# Designing a nanobody for an acid-framed greasy patch on a ribonuclease P protein

The target is the protein component of ribonuclease P from Mesoaciditogaceae, part of an enzyme that trims precursor transfer RNAs. All structures and outcomes here are computed predictions of binding, not assay results, and whether any design really binds is unknown.

Target sequence: MNSLNSFGKEKHIKRERDFQRIFSEGKDLSNKFLVLKYFPNDLGWSRVGIVVSKKFGKAHVRNRFKRYVREVFRTQQIEEGIDILVMPKKDLKERFSSVTFDVFKGAFISLLDRIAGEAYES

Starting nanobody sequence: QVQLVESGGGLVQAGGSLRLSCAASRRSGSRYVMAWFRQAPGKEREFVAKIGLFGITTTYGDSVKGRFTISRDNAEYLVYLQMDSLKPEDTAVYYCAAAGIRGPGTPASGFDYWGQGTQVTVSS

Here is the predicted structure of the unmutated complex.
């Protein structure tokens, strides 16, 4: 049963216009595995978009990446309205077969943690 | 809107320790970047420590690095400042501060919400 913490369609970024806005106007954060771009929205909840090219791997590899992103996003409950794009870096492509979910989660959360920190550096 | 209430201040001898707490009133369950600042009489307010939304990223002022530790308990909406190896120059009113998430292109500004402060006095 996936309803207790289900990841609804409204939490996905779907429209090409929204992707393009985040790419052109969003703020970037990165570490060795991931690039995260974000832009505030007016929805009252956060959304996630996943950008993974065919160069990253075969379909099952790309689907595993998408599953990992969605699971972390679902459990972290970012209540401020932010649109977030997640993209893998070359270093992750090379190591993804050996990267556990917990390692991936740590990499993603460390970027999420920096969203607010970098935005309010003074 | 968030209200911040500091506690745990007091009088302590040099070399001693104190732990400050900051309780944040919850509003809509929002998370905030949290920080501690301090102000001694006749001086400008000084940054002490900052902690990210998930308690992973921490930043410290140079005068307190290695002696102070910021942490948070998001389930209880609490932020702590553990102060060890206290010196008389740490004597100040300590303020908890909070800032919400802002979009790209917004100039970096200070923190939006502030507590009333708690006095820490370190005697020699």
């Amino acid at each position: 049963m996936n309803s207790l913490n289900s990841f609804g369609k409204e939490k996905h970024i779907k429209r090409e216009r929204d992707f393009q806005r985040i790419f052109s106007e969003g703020k970037d954060l990165s570490n060795k595995f991931l690039v995260l771009k974000y832009f505030p929205n007016d929805l009252g909840w956060s959304r996630v978009g996943i950008v993974v090219s065919k160069k990253f791997g075969k379909a099952h590899v790309r689907n595993r990446f998408k599953r990992y992103v969605r699971e972390v996003f679902r459990t972290q409950q970012i209540e401020e309205g932010i649109d977030i794009l997640v993209m893998p870096k070359k270093d992750l492509k090379e190591r993804f077969s050996s990267v556990t979910f917990d390692v991936f989660k740590g990499a993603f959360i460390s970027l999420l943690d920096r969203i607010a920190g970098e935005a309010y550096e003074s | 809107q968030v209200q911040l209430v500091e506690s745990g201040g007091g009088l302590v001898q040099a070399g001693g320790s104190l732990r400050l707490s900051c309780a944040a009133s919850r509003r809509s369950g929002s998370r905030y970047v949290m920080a501690w600042f301090r102000q001694a009489p006749g001086k400008e307010r000084e940054f002490v420590a900052k902690i990210g939304l998930f308690g992973i990223t921490t930043t410290y002022g140079d005068s307190v690095k290695g002696r102070f530790t910021i942490s948070r308990d998001n389930a209880e909406y609490l932020v702590y400042l553990q102060m060890d190896s206290l010196k008389p120059e740490d004597t100040a009113v300590y303020y908890c501060a909070a800032a919400g998430i802002r979009g790209p292109g917004t100039p970096a500004s200070g923190f939006d919400y502030w507590g009333q402060g708690t006095q820490v006095t370190v005697s020699s």

Residues are numbered sequentially along each chain, not by an antibody scheme.

The site poses a mixed chemical problem. A target helix offers greasy residues, Ile109, Leu112, Ile115 and Ala116, but also the acid Asp113. Beside it lie a loop with Gln76, Gln77, Ile78, Glu79 and Glu80, strand residues Phe39, Pro40 and Ile82, and a tail with Tyr120 and Glu121. A binder must cover the greasy surface while satisfying the polar groups and acids around it. The starting nanobody has no reliably predicted placement here, so its contacts cannot be read.

## 1. Arg102→Lys

Arg102 sits in the binder's third binding loop (CDR3). What happens when one positively charged side chain takes the place of another?

Prediction: The replacement is superior by the score, and Lys102 is carried forward. In the new model, Lys102 lies against target Tyr120. With no trustworthy earlier placement to compare, the contacts cannot explain the gain; they show only that a lysine fits beside this aromatic ring.

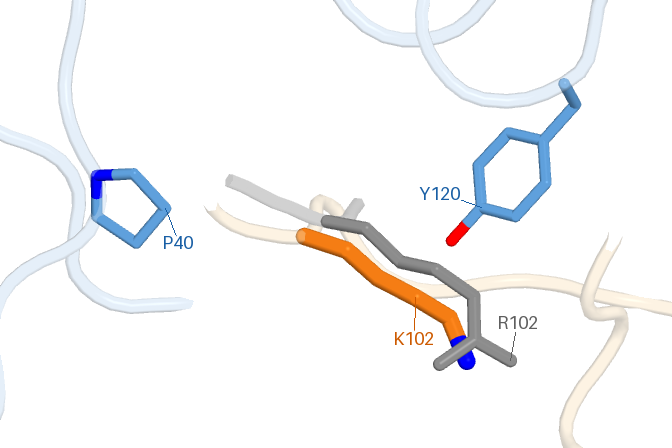
Close-up of Arg102→Lys, with the old side chain gray, the new one orange, and target residues Pro40 and Tyr120 blue. Throughout, dashed lines are the polar contacts of just the one model drawn; the text follows the consensus of the predictions, so the two can differ.

## 2. Leu53→Ile / Gly100→Glu

Leu53 is in the second binding loop (CDR2) and Gly100 in CDR3. Can the first take a differently branched greasy side chain while the second gains a long, acidic one?

Prediction: Predicted affinity is far lower, so the running best keeps Leu53 and Gly100. There, the backbone of Leu53 hydrogen-bonds to target Asp113 and that of Gly100 to Tyr120. The variant has no dependable placement, so neither contact can be traced. Glutamate probably brings unwelcome bulk and negative charge to an acid-rich site, but the pair does not show which replacement does the harm.

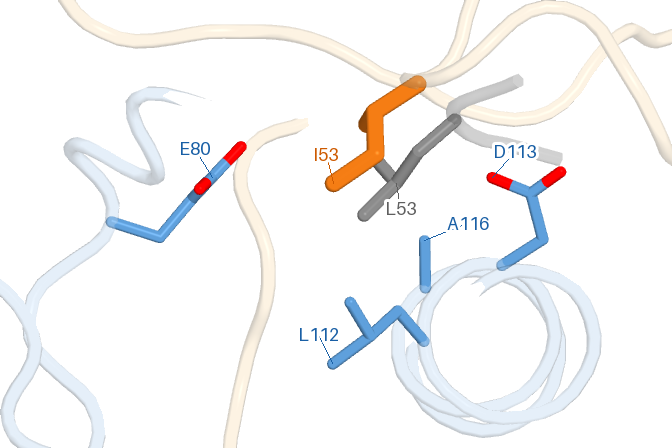
Close-up of Leu53→Ile, with target residues Glu80, Leu112, Asp113 and Ala116 drawn.

## 3. Gly29→Ala / Phe54→Asp

Gly29 belongs to the first binding loop (CDR1), Phe54 to CDR2. What follows from adding a methyl group at one and exchanging an aromatic ring for an acid at the other?

Prediction: This design is far inferior by the score, and both original residues stay. In the running best, Gly29 only grazes target Gln77, whereas Phe54 rests against Gln76, Ile109, Leu112 and Asp113 and makes a backbone hydrogen bond to Asp113. The variant's position is unreliable. A likely reason is that aspartate gives up greasy contact and sets a negative charge near Asp113, though the alanine was not tested separately.

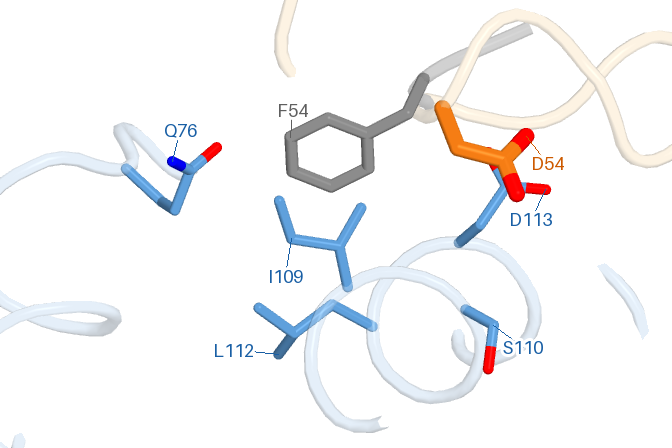
Close-up of Phe54→Asp, the variant laid onto the earlier design's pose, with target residues Gln76, Ile109, Ser110, Leu112 and Asp113 drawn.

## 4. Ser28→Lys / Gly103→Asn

Here CDR1 gains a positive charge at Ser28, and CDR3 gains a polar side chain at Gly103. Does the target accept both?

Prediction: Predicted affinity drops by a large margin, so neither replacement is kept. Ser28 has no lasting target contact in the running best, and Gly103 makes only slight contact with target Pro40. The variant cannot be placed with confidence. Such small contacts do not explain so large a loss, and the two replacements cannot be told apart.

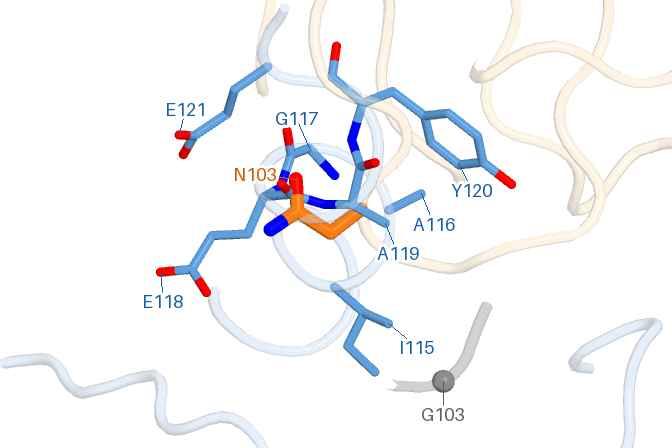
Close-up of Gly103→Asn, the variant laid onto the earlier design's pose, with target residues Ile115, Ala116, Gly117, Glu118, Ala119, Tyr120 and Glu121 drawn.

## 5. Ala99→Gly / Ser109→Pro

These positions lie toward opposite ends of CDR3. One loses its methyl group; the other exchanges a small polar side chain for a rigid ring. How does the loop respond?

Prediction: The design is superior by the score, and Gly99 and Pro109 join the running best. Ala99 had rested against target Tyr120; Gly99 instead makes a backbone hydrogen bond to Glu80. Ser109 had lightly touched Ala119 and Tyr120, while Pro109 has no steady contact. Elsewhere, Arg31 gains a backbone-to-backbone hydrogen bond with Glu79, Val33 a backbone hydrogen bond to Glu80, and Tyr32 contact with Glu80. The added polar contacts may help, but credit belongs to the pair.

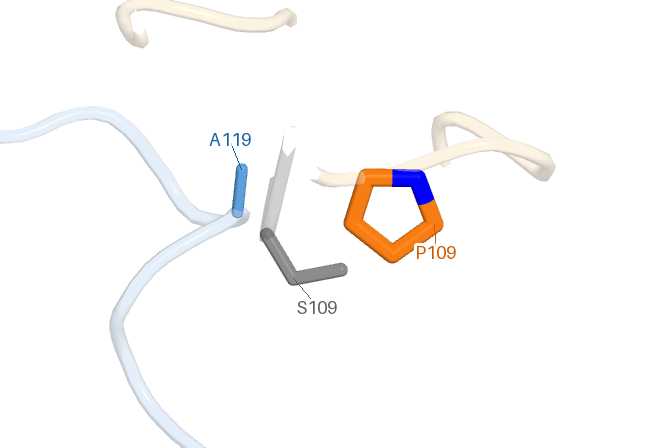
Close-up of Ser109→Pro, the old binder laid onto the new pose, with target residue Ala119 drawn.

## 6. Ile56→Leu / Gly105→Asp

Ile56 is in CDR2 and Gly105 in CDR3. What if the first keeps its greasy character but changes shape, while the second becomes acidic?

Prediction: Predicted affinity is far lower, and the running best is unchanged. Its Ile56 touches target Asp113 and hydrogen-bonds to it through the backbone; Gly105 has no steady target contact. The new model gives no trustworthy arrangement. A new negative charge is a plausible problem near so many target acids, but leucine could also contribute.

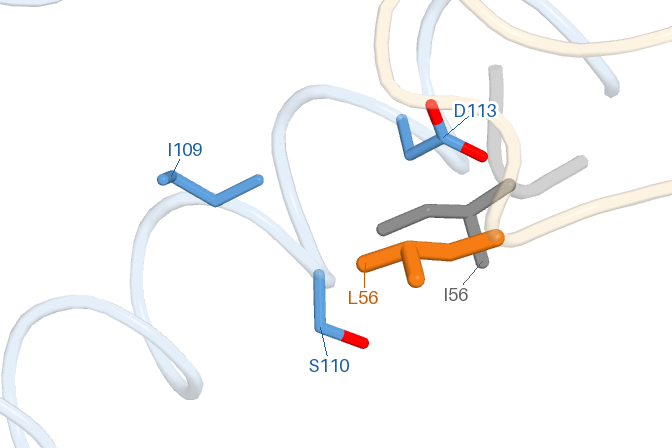
Close-up of Ile56→Leu, with target residues Ile109, Ser110 and Asp113 drawn.

## 7. Ser28→Thr

Ser28 returns, this time alone. Does one extra methyl group on a small polar CDR1 residue matter?

Prediction: The two designs are about equal by the score, so Ser28 stays. Serine just brushes target Glu79, and threonine makes no steady contact. Little is lost or gained, which fits a position at the margin of the interface.

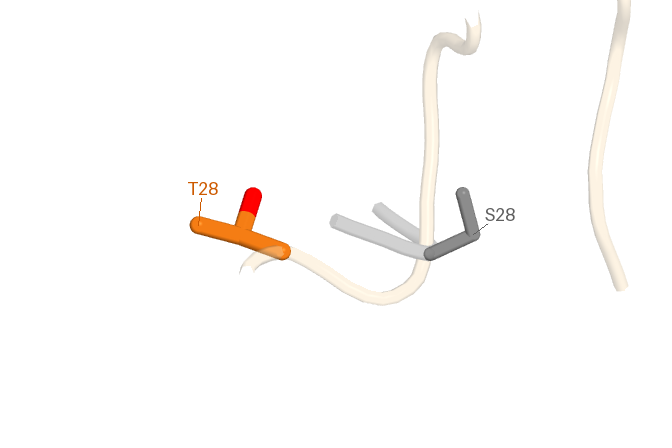
Close-up of Ser28→Thr, the old binder laid onto the new pose, with no target residue close enough to be drawn.

## 8. Tyr32→Leu / Pro104→Arg

In CDR1, an aromatic residue with a hydroxyl becomes purely greasy; in CDR3, proline becomes a long, positive side chain. Could the new charge repay the lost ring?

Prediction: The design is far inferior by the score, and Tyr32 and Pro104 remain. Tyr32 had lain against target Glu79 and Glu80, but Leu32 has no steady contact. Arg104 reaches Asp42, an oppositely charged partner, yet gives up proline's contact with Phe39. Phe47 gains contact with Ser122, while Val33 loses its backbone hydrogen bond to Glu80 and Ile101 its contact with Ile115. One new charge pairing apparently does not offset these losses.

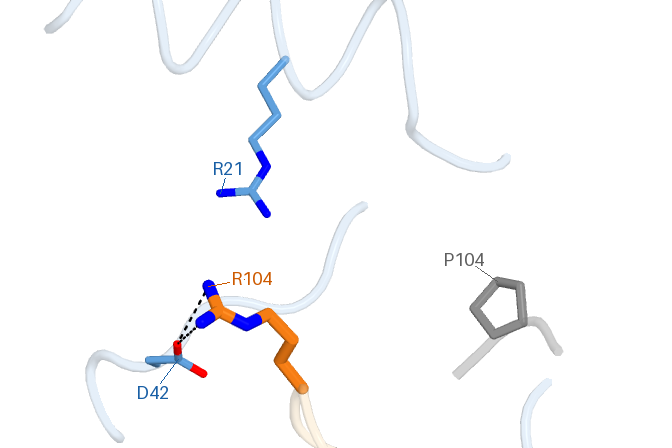
Close-up of Pro104→Arg, the old binder laid onto the new pose, with target residues Arg21 and Asp42 drawn.

## 9. Lys50→Ala / Ile56→Lys

Within CDR2, a positive charge disappears at one position and appears at another. Is the location of the charge important?

Prediction: Predicted affinity falls far below that of the running best, which keeps Lys50 and Ile56. Lys50 lies along target Tyr120, and Ile56 touches Asp113 while its backbone hydrogen-bonds there. The variant has no reliable placement. Alanine is too short to replace lysine's reach, a likely cost, but the effect of Lys56 is not isolated. Its charge opposite Asp113 does not rescue the pair.

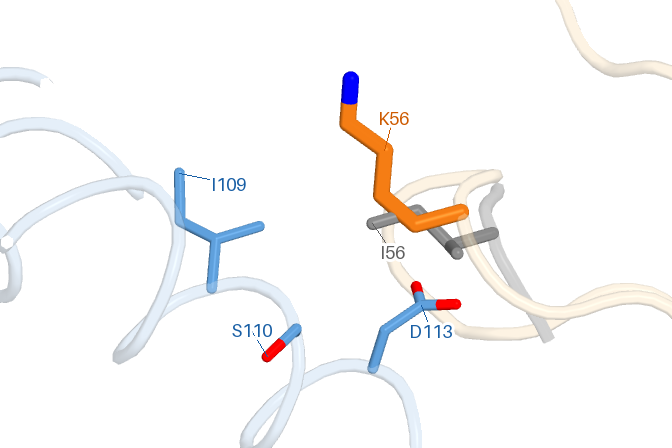
Close-up of Ile56→Lys, with target residues Ile109, Ser110 and Asp113 drawn.

## 10. Leu53→Trp

Leu53 is tested alone. What does a large aromatic side chain that can also hydrogen-bond do in the middle of CDR2?

Prediction: The replacement is superior by the score, and Trp53 is carried forward. Leucine touched target Ile78; tryptophan covers Ile78, Leu112, Ile115 and Ala116, and its side chain hydrogen-bonds to Glu80. The backbone hydrogen bond to Asp113 survives. Lys50 also gains contact with Gly117 and a side-chain hydrogen bond to its backbone, and Ile56 reaches Ile109. Thr57's hydrogen bond to Asp113 and Ile101's contact with Ile115 disappear. Broad greasy contact plus a polar link probably accounts for the gain.

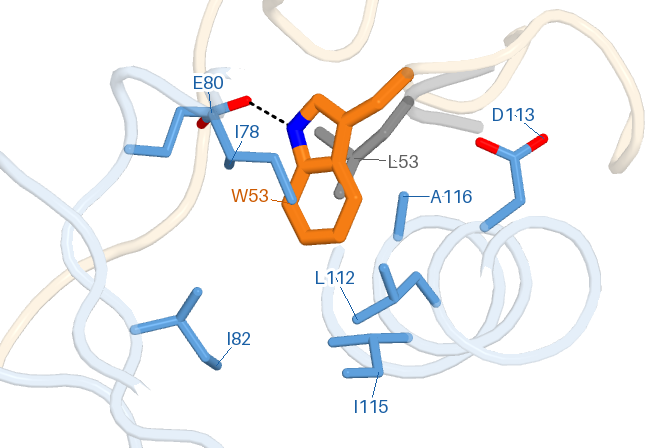
Close-up of Leu53→Trp, with target residues Ile78, Glu80, Ile82, Leu112, Asp113, Ile115 and Ala116 drawn.

## 11. Arg31→Thr / Pro109→His

CDR1 loses a long positive side chain, and the end of CDR3 gains an aromatic one. Can contacts at one edge pay for those at the other?

Prediction: Predicted affinity is lower, so Arg31 and Pro109 stay. Arg31 hydrogen-bonds to target Gln76, touches Gln77 and pairs backbone to backbone with Glu79; Thr31 holds none of these. Pro109 only skims Ser122, whereas His109 rests on Tyr120 and forms backbone-to-backbone hydrogen bonds with Ala119 and Glu121. The binder also shifts on the target, rearranging other contacts. Losing arginine's reach is a likely cost, though the pair leaves this unproven.

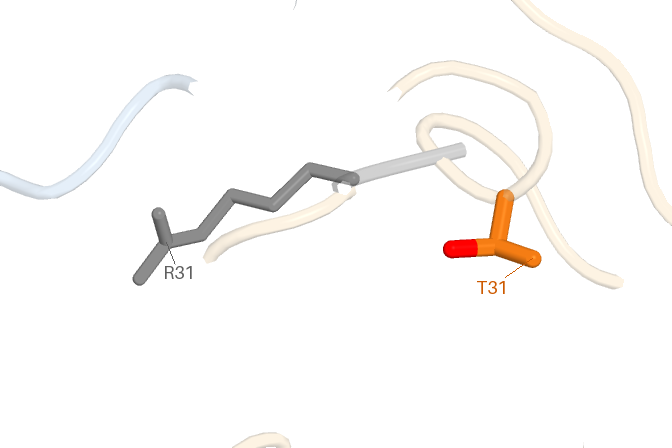
Close-up of Arg31→Thr, the old binder laid onto the new pose, with no target residue close enough to be drawn.

## 12. Tyr32→His

Tyr32 is now replaced by itself. Will a smaller, more polar aromatic ring serve in CDR1?

Prediction: The replacement is inferior by the score, and Tyr32 remains. Tyrosine lies against target Glu79 and Glu80; histidine only just meets Glu80. Arg31's backbone pairing with Glu79, Lys50's contact with Gly117 and Ile56's contact with Ser110 also vanish, while Phe47 gains Ser122. The smaller ring probably covers this acidic loop less well.

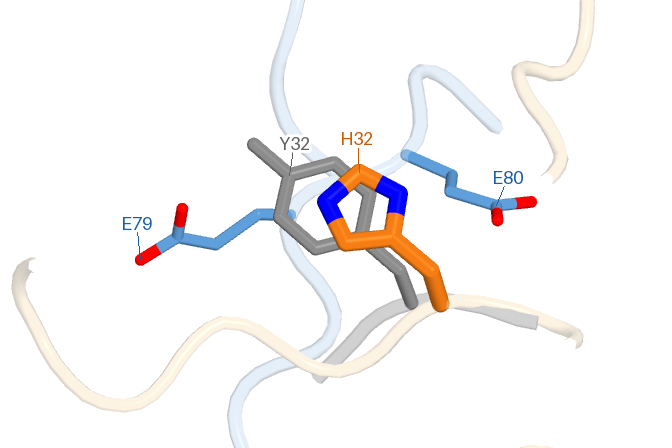
Close-up of Tyr32→His, with target residues Glu79 and Glu80 drawn.

## 13. Trp53→Phe

At position 53, is an aromatic ring enough, or does the rest of tryptophan matter?

Prediction: Predicted affinity is far lower, and Trp53 stays. Phenylalanine keeps the backbone hydrogen bond to target Asp113 and contact with Ala116, but loses Ile78, Leu112, Ile115 and the side-chain hydrogen bond to Glu80. The binder shifts, and Arg31 loses its hydrogen bonds to Gln76 and Glu79. New contacts, including Thr57 with Asp113 and Lys102 with Tyr120, do not compensate. Phenylalanine is smaller and its side chain cannot hydrogen-bond, which plausibly explains much of the drop.

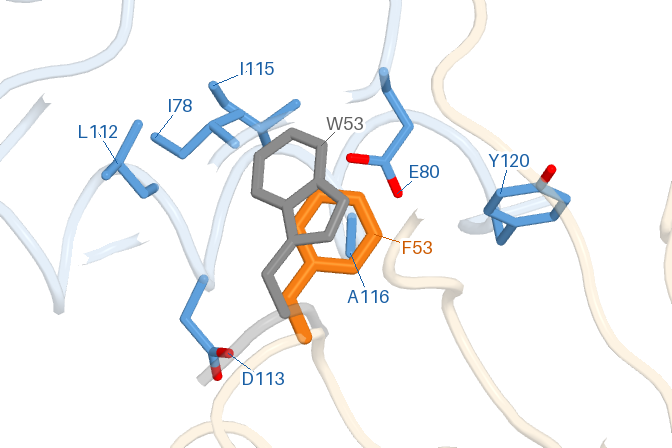
Close-up of Trp53→Phe, with target residues Ile78, Glu80, Leu112, Asp113, Ile115, Ala116 and Tyr120 drawn.

## 14. Gly100→Ser

Gly100 is examined alone. Can this CDR3 position tolerate even a small polar side chain?

Prediction: The design is far inferior by the score, so glycine stays. The backbone of Gly100 hydrogen-bonds to target Glu80 and Tyr120, and the variant has no dependable placement in which to find those bonds. A likely reason is that any added side chain crowds a spot that suits glycine, which also fits the earlier loss with glutamate.

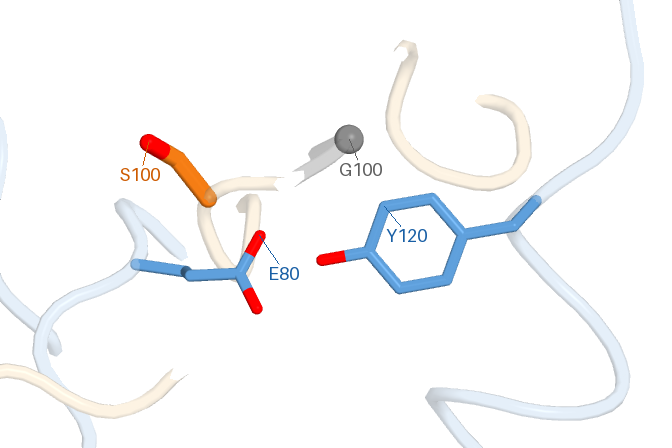
Close-up of Gly100→Ser, the variant laid onto the earlier design's pose, with target residues Glu80 and Tyr120 drawn.

## 15. Tyr32→His / Trp53→Ala

Histidine returns to CDR1, now alongside the removal of nearly all of the CDR2 tryptophan side chain. What remains of the interface?

Prediction: Predicted affinity is far lower, and both aromatic residues are retained. His32 hydrogen-bonds to target Glu80, but Ala53 keeps only the backbone hydrogen bond to Asp113, losing tryptophan's greasy contacts and its link to Glu80. Backbone hydrogen bonds from Arg31 and Val33 to the acidic loop also go. Since histidine alone cost less, the loss of tryptophan probably adds to the damage.

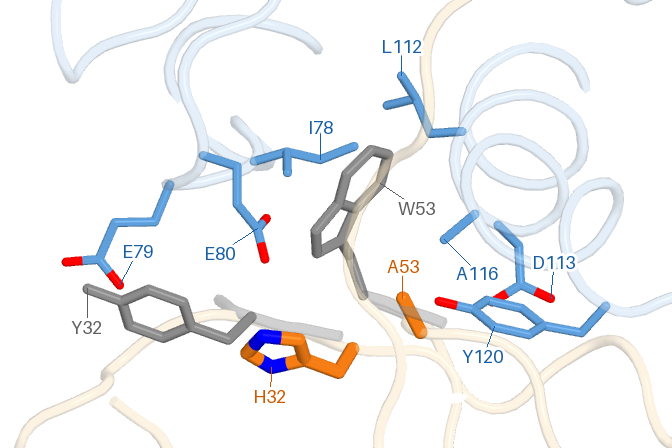
Close-up of Trp53→Ala and Tyr32→His, with target residues Ile78, Glu79, Glu80, Leu112, Asp113, Ala116 and Tyr120 drawn.

## 16. Val33→Ile / Ile56→Met

Two greasy residues, one in CDR1 and one in CDR2, become longer or more flexible without gaining charge. Does the interface accommodate them?

Prediction: The design is superior by the score, and Ile33 and Met56 enter the running best. Ile33 still touches target Ala116 and Tyr120, though its backbone hydrogen bond moves from Glu80 to Glu79. Met56 keeps all of isoleucine's contacts with Ile109, Ser110 and Asp113. Nearby, Tyr32 gains a side-chain hydrogen bond to Glu80, Trp53's moves to Glu79, and Gly100 loses its bond to Glu80. These exchanges do not clearly explain the gain, which belongs to the pair.

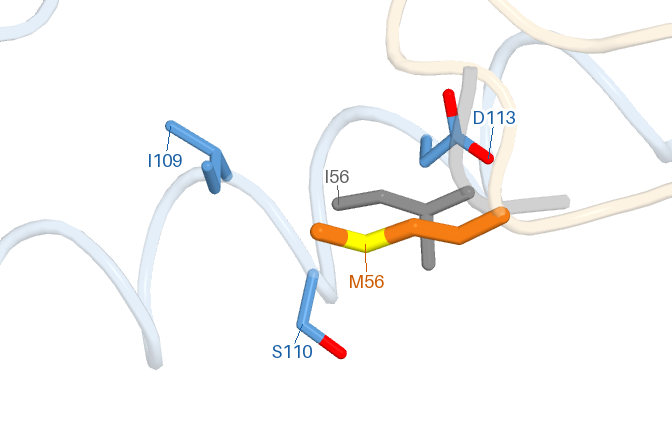
Close-up of Ile56→Met, with target residues Ile109, Ser110 and Asp113 drawn.

## The overall best

The design from the sixteenth question is the overall best, with predicted affinity far higher than the starting nanobody's and a confidently modelled interface. It combines Arg102→Lys, Ala99→Gly, Ser109→Pro, Leu53→Trp, Val33→Ile and Ile56→Met.

Final nanobody sequence: QVQLVESGGGLVQAGGSLRLSCAASRRSGSRYIMAWFRQAPGKEREFVAKIGWFGMTTTYGDSVKGRFTISRDNAEYLVYLQMDSLKPEDTAVYYCAAGGIKGPGTPAPGFDYWGQGTQVTVSS

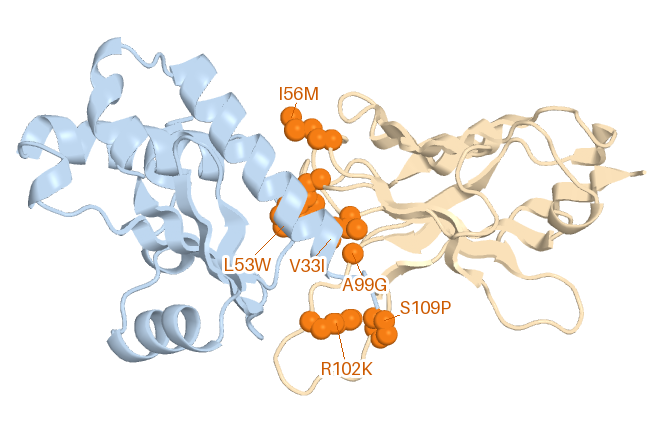
The whole final complex, with the target pale blue, the binder pale orange, and side chains that differ from the start shown as orange spheres.

## What this target wants from a binder

The predictions favor a broad CDR2 surface against the target helix. Position 53 carries much of it: tryptophan outranks leucine and phenylalanine in single replacements, combining wide greasy contact with a hydrogen bond to the acidic loop. Phe54 covers Gln76, Ile78, Ile109 and Leu112, and aspartate there belonged to a heavily losing pair. Position 56 accepts isoleucine or methionine; leucine and lysine appeared only in losing pairs, so their own effects remain open. Lys50 reaches Gly117 and Tyr120, and Thr57 hydrogen-bonds to Asp113.

In CDR1, the predictions favor tyrosine over histidine at position 32, beside Glu79 and Glu80. Arg31 offers a long polar reach to Gln76, though its value was tested only in a pair. Position 33 suits a greasy side chain facing Ala116 and Tyr120.

In CDR3, Gly100 is best left as glycine: serine alone is strongly disfavored, and its backbone bonds to Glu79 and Tyr120 in the final model. Ile101 and Pro104 supply greasy contacts to Ile82 and Phe39.

What to avoid, on these predictions, is shrinking Trp53 or adding a side chain at Gly100. New acids in the binding loops also deserve caution, since every design that gained one fell far behind, though always alongside a second replacement.